The target is a DUF3617 family protein from Hyphomicrobiales.

Target sequence: MMRRPLALLVLMAAPTLAQAAGGPLDGNYGNKEGCIYARTGDSSGADDFFLLTKEALTTSVAACEIKKIGKTHGDTTDVTFSCQAEGEDSGGDIAGKVIRTGKDAVKVTMGDGSSYGPYKRCK

Starting binder sequence: QRRYPNVTKEDLREARAAVSEVRALKRAGPRSPFPRAALRALKRELYRLQFDYFEDRARERAA

Computed backbone of the complex, before any changes:
Amino acid sequence: MMRRPLALLVLMAAPTLAQAAGGPLDGNYGNKEGCIYARTGDSSGADDFFLLTKEALTTSVAACEIKKIGKTHGDTTDVTFSCQAEGEDSGGDIAGKVIRTGKDAVKVTMGDGSSYGPYKRCK
Amino acid sequence: QRRYPNVTKEDLREARAAVSEVRALKRAGPRSPFPRAALRALKRELYRLQFDYFEDRARERAA
Repeated sequence: MMRRPLALLVLMAAPTLAQAAGGPLDGNYGNKEGCIYARTGDSSGADDFFLLTKEALTTSVAACEIKKIGKTHGDTTDVTFSCQAEGEDSGGDIAGKVIRTGKDAVKVTMGDGSSYGPYKRCK
Repeated sequence: QRRYPNVTKEDLREARAAVSEVRALKRAGPRSPFPRAALRALKRELYRLQFDYFEDRARERAA
């Protein structure tokens, strides 16, 4: 009767090296002017400005504080914004979604019907 | 790069109002060279104020 030893397979699998990287807010996303600001802390003051960071979404006419980064469902991350626009006091919170649309690109939709993007990840 | 300490919501509202006023002058026509340079300067200022404000808010939440 042949005895087979119990082999304990210690799996050194590296699923931890998979692309389990965080959601789209693991970096900054923007157009040219926004990404220059993210890199240098300065801008030209051009009207064509977009920058998304984990702290805020900023355009030439509106600035939205990110109040909460919620759950990620596939390519979509739920985010709570609080926006200030030209001629308005800050309103209440607004639900939004940050949606990965490519390898290094995102778009943003908000519950008021606004949408932004797509924008590439800043270098 | 300049960092503004203690930026308030009122500071942001005033900076945004200044931008809005100059943008309205620019939209009235290209006949005036003043609004273009003024608009750029005010928007540079607004962006700095906004980002410093948001950074302070984020630090307060993490503390």

All structures and binding effects described here are computed rather than measured, and would need confirming by experiment.

Introducing Q1E and Y47F into the binder lowers its predicted affinity for the target. In the starting design, loop residue Q1 rests on target G41, while Y47, on helix 2, lies against target G45, F49, T58 and S60 and hydrogen-bonds to the backbone of A46. Phenylalanine keeps the ring but lacks the hydroxyl, which may explain the loss, although the variant cannot be placed reliably on the target.

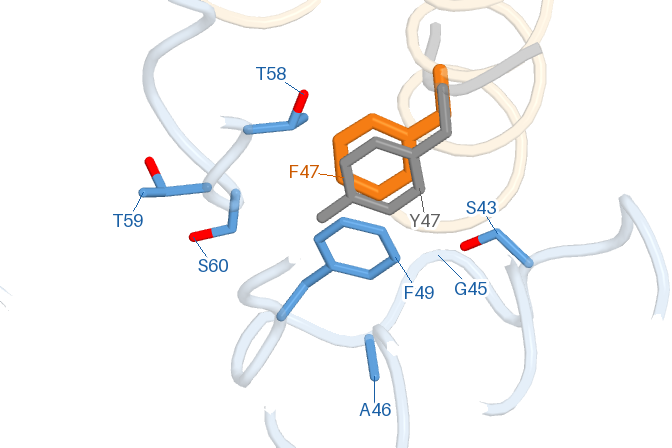
Binder Y47F is shown near target G45, A46, F49 and S60, with the old side chain gray, the new one orange and target residues blue. These views use one predicted model apiece and draw its polar contacts as dashes; the discussion ignores those that don't recur across predictions.

From what the model says, L12K with K43I likely diminishes binding greatly. L12, on helix 1, only grazes target Q84, whereas K43, on helix 2, forms a salt bridge with target D47 and a hydrogen bond to the backbone of S60. Isoleucine can make neither, so K43I is the likelier cause, though the new contacts are uncertain.

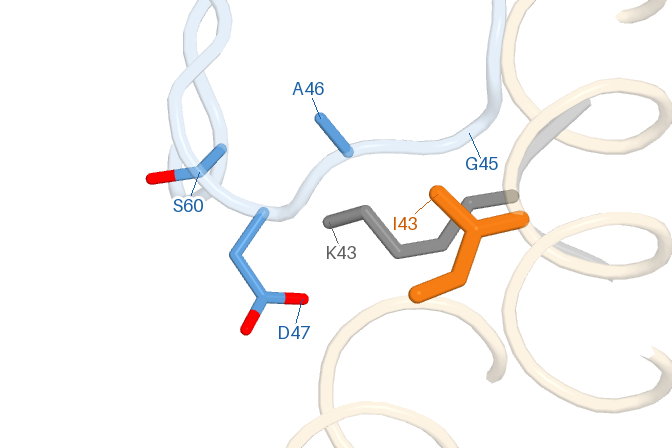
Binder K43I is shown beside target G45, A46, D47 and S60.

Introduced into the running best, still the starting design, R48Q and F51I produce a predicted loss in binding. On helix 2, R48 pairs with target D42, and F51 covers a largely hydrophobic patch of target Y37, F49, L51 and T58. A charge and an aromatic ring go together, and no dependable structure emerges to tell their effects apart.

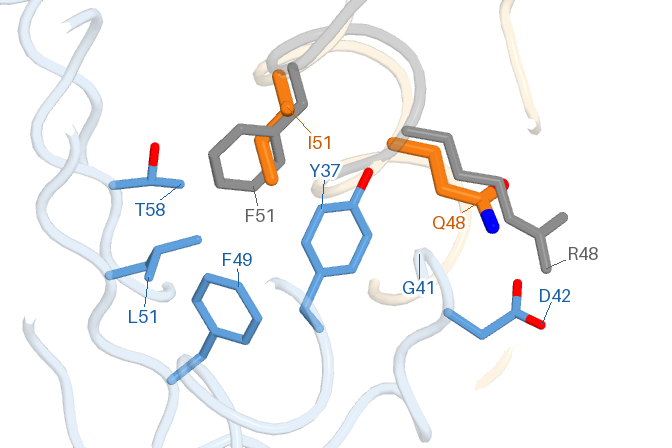
Binder F51I and R48Q appear with target Y37, D42, F49, L51 and T58.

The variant carrying Y47T and R57W is predicted to bind far less strongly than the running best. Threonine is probably too short to span the surface that binder Y47 covers around target F49, and tryptophan cannot keep the salt bridge from R57, on helix 2, to target E65. How the variant would sit is unresolved.

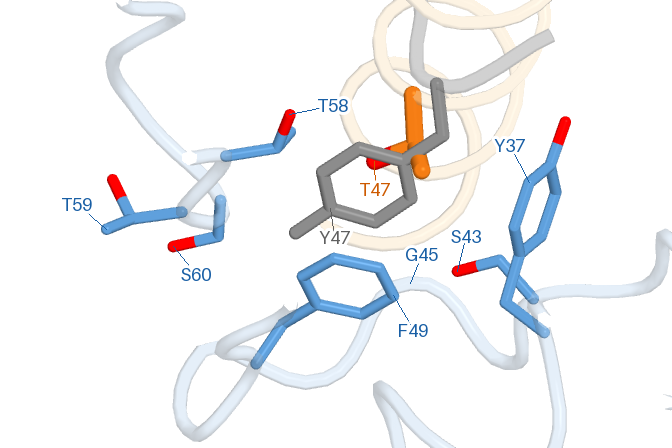
Binder Y47T is shown among target G45, F49, T58 and S60.

L39N and Q50L, both on helix 2, render the binder less potent at binding the target in the model. L39 only brushes target D47, whereas N39 hydrogen-bonds to it, and L50 touches target A63 as Q50 does. Meanwhile binder R23 loses its salt bridge to D47, suggesting that a new hydrogen bond can come at the price of an existing interaction with the same partner.

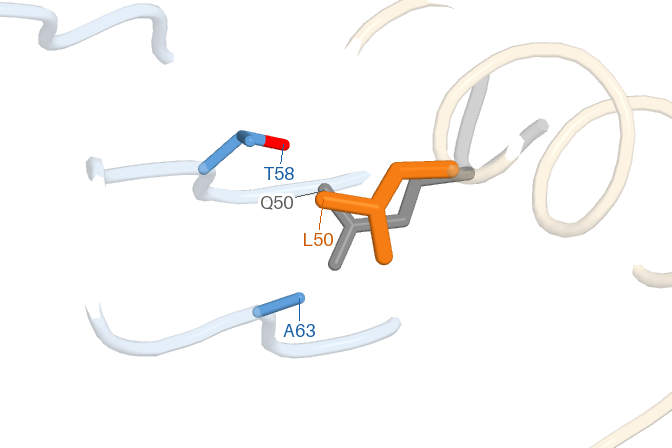
Binder Q50L is shown next to target T58 and A63.

In silico, the affinity of the variant with R48E and R57F declines sharply relative to the running best. The two arginines form salt bridges with target D42 and E65, respectively. No trustworthy complex is obtained, but removing both positive charges and placing a carboxylate near D42 plausibly suits this acidic surface poorly.

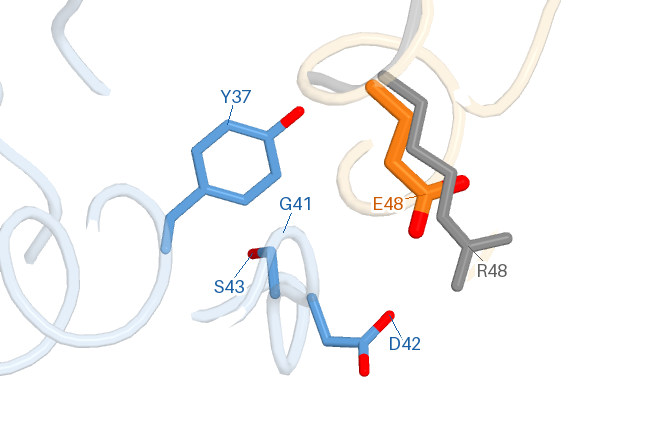
Binder R48E appears with target Y37, G41, D42 and S43.

Introducing R16L and R57E into the binder lowers its computed affinity. R16, on helix 1, makes only glancing contact with target V61 to A63 and Q84 to E86, while R57 pairs with target E65. Turning that attraction into repulsion is the simplest explanation, though the variant's position is uncertain and R16L may contribute.

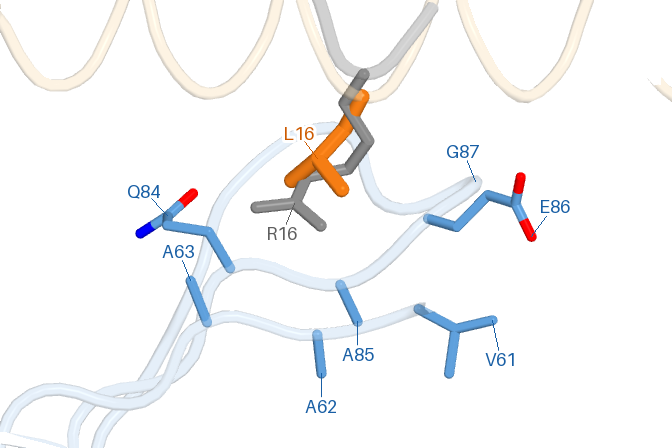
Binder R16L is shown with target V61 to A63 and Q84 to G87.

According to the model, K43R with F54N likely diminishes binding. Arginine preserves the positive charge facing target D47, but asparagine puts a small polar group where F54, on helix 2, lies across target A56, A63, C64 and E65. Lost nonpolar packing is the more probable cause, with no reliable structure to confirm it.

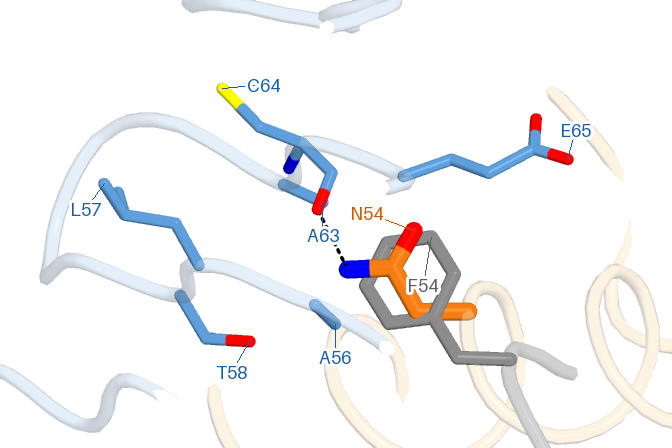
Binder F54N is shown against target A56, A63, C64 and E65.

Introduced into the running best, R57F and A58Y produce a large loss in predicted binding. R57F gives up the salt bridge to target E65, and A58Y adds a bulky ring where alanine just reaches target E55. Adjacent aromatics may fit this charged area badly, but the model settles on no clear arrangement.

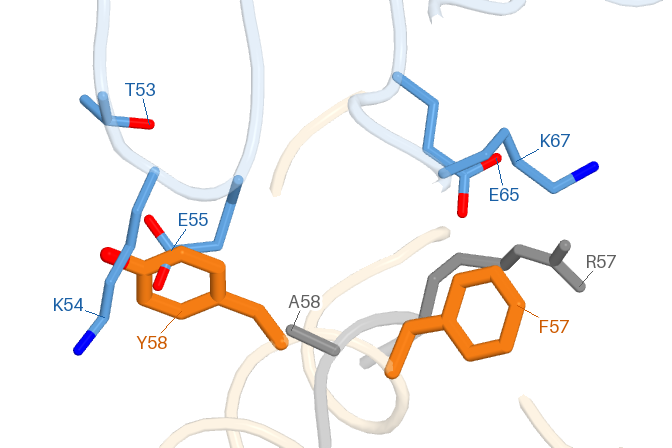
Binder A58Y and R57F, laid onto the earlier design's pose, appear near target E55, E65 and K67.

The variant with R23V and R48N is expected to bind less strongly than the running best. R23, on helix 1, forms salt bridges with target D47 and E86 and hydrogen-bonds to the backbone of S60, while R48 engages target D42. The new contacts are unknown, but neither neutral side chain can form a salt bridge, and either replacement could be responsible.

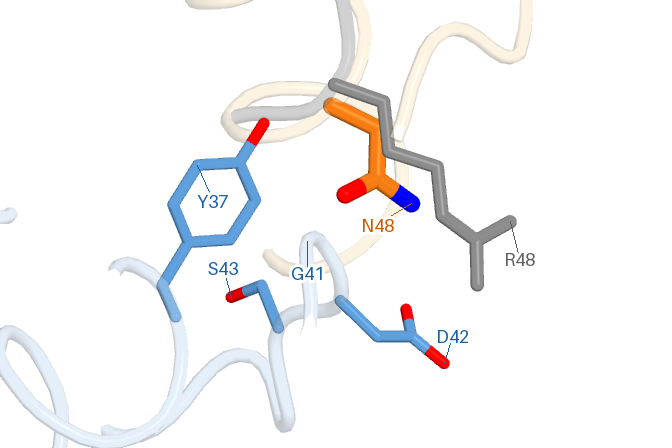
Binder R48N is shown beside target Y37, G41, D42 and S43.

R13H and Y47Q render the binder far less potent in predicted binding. R13, on helix 1, scarcely reaches target D89, so suspicion falls mainly on Y47Q. Glutamine can still hydrogen-bond but lacks the broad ring that lies on target G45 and F49. This remains an inference, as the variant has no well-defined placement.

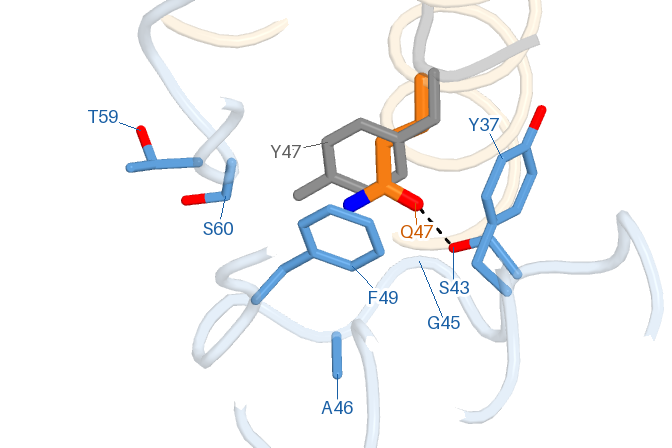
Binder Y47Q appears among target G45, A46, F49 and S60.

In silico, the affinity of the variant with F51I and F54L improves, and it becomes the running best. I51 keeps contact with target Y37, F49 and T58 but lets go of target L51, and L54 retains all the partners of F54. Elsewhere, binder K9 now meets target Q84, and binder R16 and Y47 gain hydrogen bonds to the backbones of target Q84 and D47, respectively. Binder R23 loses its salt bridge to target D47, and binder R44 its packing on target S44. Smaller hydrophobic side chains may let the helices settle differently. F51I also appears in the unfavorable pair with R48Q, so the accompanying replacement matters.

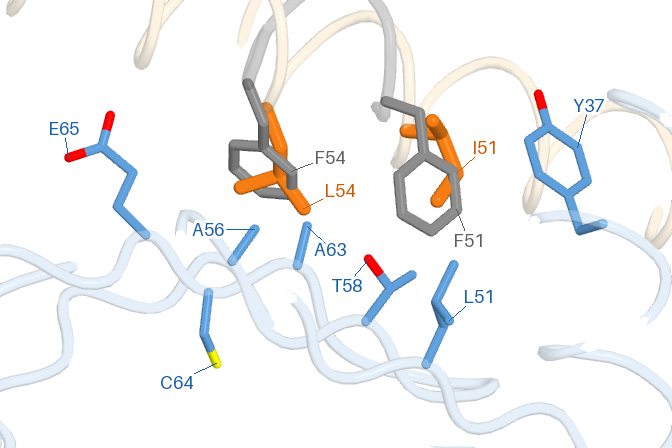
Binder F54L and F51I are shown with target Y37, L51, A56, T58, A63 and E65.

Introducing R16P and R61N into this updated binder greatly lowers its predicted affinity. In the running best, R16 bonds to the backbone of target Q84 and rests on A85 and E86, while R61, on helix 2, bonds to the backbones of target I66 and K67. Proline probably disturbs helix 1, and asparagine may be too short to reach, though no convincing complex is available to check.

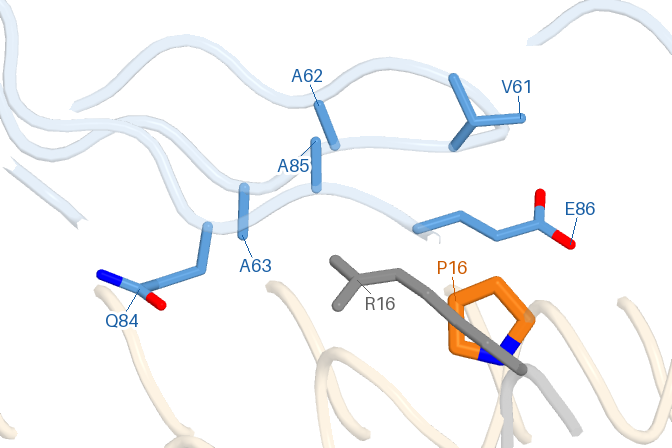
Binder R16P is shown near target V61, Q84, A85 and E86.

From what the model says, L12M with R48N likely diminishes binding by a wide margin. Binder L12 only skims target A63 and Q84, and methionine is a mild change. R48N removes the salt bridge to target D42, perhaps with nothing in return, and seems the larger disturbance, although the variant's contacts are undetermined.

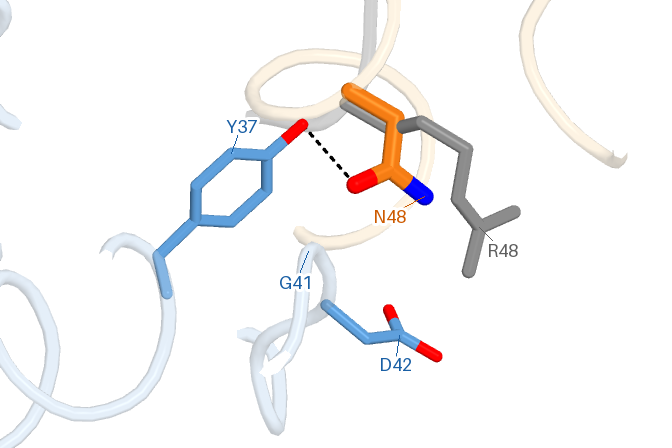
Binder R48N appears next to target Y37, G41 and D42.

Introduced into the running best, R16F and K43R produce a large predicted gain in binding, and both are carried forward. F16 gives up the backbone bond to target Q84 but spreads over V61 and A62 as well as A85 and E86. R43 lies against target G45 and D47, without the salt bridge that K43 makes. Binder L12 now packs against target Q84, and binder R13 and Q50 bond to the backbones of target D89 and A62, respectively. Binder R40 loses its contact with target G45, and binder Y47 its bond to target D47. A ring covering the valine and alanines is an appealing explanation, but neither replacement is tested alone.

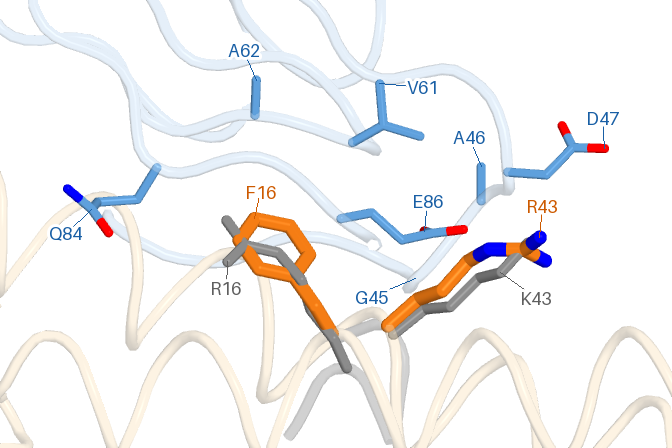
Binder R16F and K43R are shown with target G45, D47, V61, A62 and E86.

The variant with F16R and I51Y is modelled to bind less strongly than the running best. R16 hydrogen-bonds to target V61 and Q84 but gives up the packing on V61 and A62. Y51 adds target F49 and L51 to the contacts of I51 and hydrogen-bonds to T58. However, binder R13 and Q50 lose their bonds to the target backbone, and R48 its salt bridge. The new polar contacts apparently do not repay what is lost across the interface.

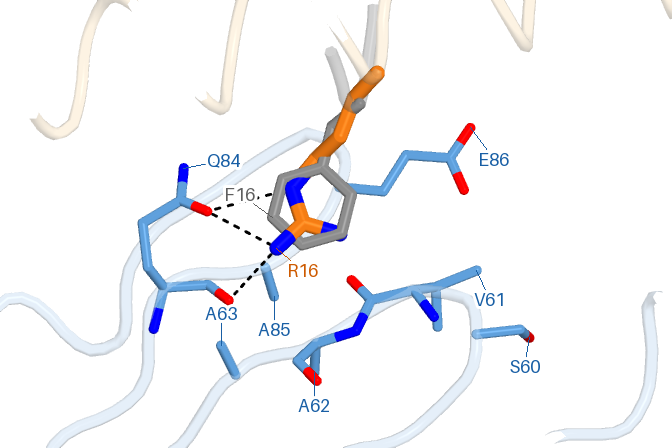
Binder F16R appears among target V61, A62, Q84, A85 and E86.

F16L and R48I leave the binder's predicted potency about the same, and the running best is unchanged. L16 covers much the same surface as F16, touching target V61, Q84, A85 and E86. I48 trades the salt bridge with target D42 for packing on Y37. Binder R13, S20 and R43 gain hydrogen bonds, while binder Y53 leaves target Q84. The D42 salt bridge thus seems dispensable when other contacts compensate.

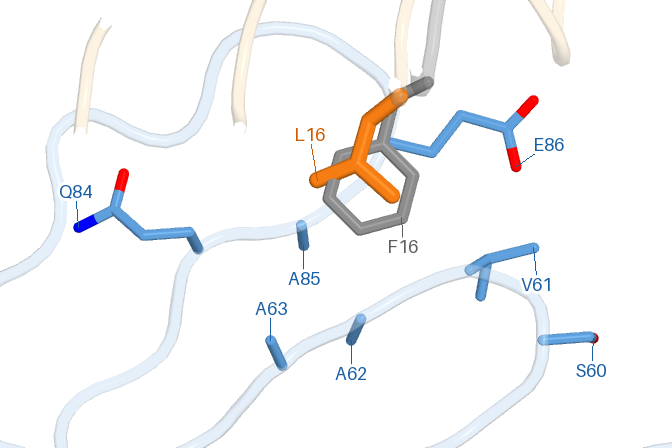
Binder F16L is shown against target V61, Q84, A85 and E86.

In silico, the affinity of the variant with Y47L and R57L declines relative to the running best. L47 touches target Y37 and F49 but loses the tyrosine's contacts with G45, S60 and the A46 backbone. L57 rests on target E65, as R57 does. Binder R44 and R48 both lose their salt bridges to target D42, and gains elsewhere, including a salt bridge from binder R43 to target D47, appear insufficient to offset this.

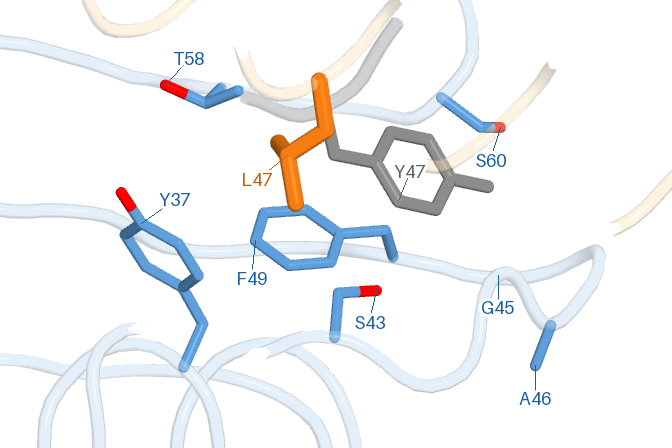
Binder Y47L is shown with target Y37, G45, A46, F49 and S60.

Introducing R40D and L54F into the binder sharply lowers its computed affinity. R40, on helix 2, hydrogen-bonds to the side chain and backbone of target S44, whereas D40 merely touches target G45. F54 meets the same residues as L54. Among other shifts, binder R44 loses its salt bridge to target D42, and binder L12 its contact with target Q84. An aspartate beside this acidic target loop is a plausible cause, though the larger ring at position 54 may contribute.

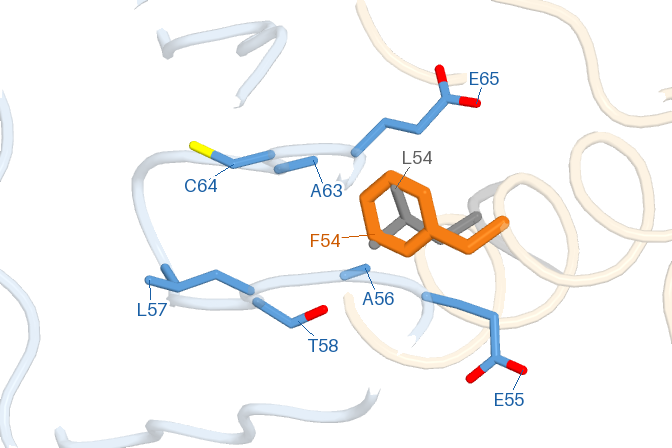
Binder L54F appears beside target A56, A63, C64 and E65.

The best design overall carries R16F, K43R, F51I and F54L. It is predicted to bind far more strongly than the starting design, and its interface is modelled with confidence.

Final binder sequence: QRRYPNVTKEDLREAFAAVSEVRALKRAGPRSPFPRAALRALRRELYRLQIDYLEDRARERAA

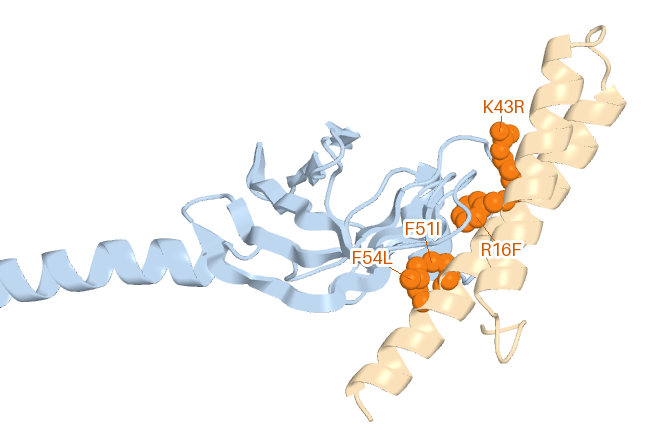
The whole final complex is shown with the target pale blue, the binder pale orange and the side chains that differ from the start as orange spheres.

The predictions favor a binder that lays hydrophobic side chains on the target's strands and surrounds them with positive charge. On helix 2, they favor tyrosine at position 47, whose ring covers target G45, F49 and S60 while it bonds to the A46 backbone; every variant replacing it fares worse. Isoleucine at 51, facing target Y37 and T58, and leucine at 54, facing target A56 and A63 to E65, do better together than two phenylalanines. On helix 1, position 16 favors a hydrophobic side chain over target V61 and A85, with phenylalanine in the best design and leucine a possible alternative.

Around this core, the favored design points arginines at the target's acidic and polar groups: binder R23 at target E86, R40 at S44, R43 at D47, R44 and R48 at D42, and R57 and R61 at E65. Binder position 48 also accepts isoleucine against target Y37, at least alongside F16L.

The predictions argue against acidic residues at binder positions 40, 48 and 57, neutral polar residues at 48 and 54, isoleucine at 43, aromatics at 57 and proline at 16. Because every variant carries a pair of replacements, each of these preferences for a single position is an inference.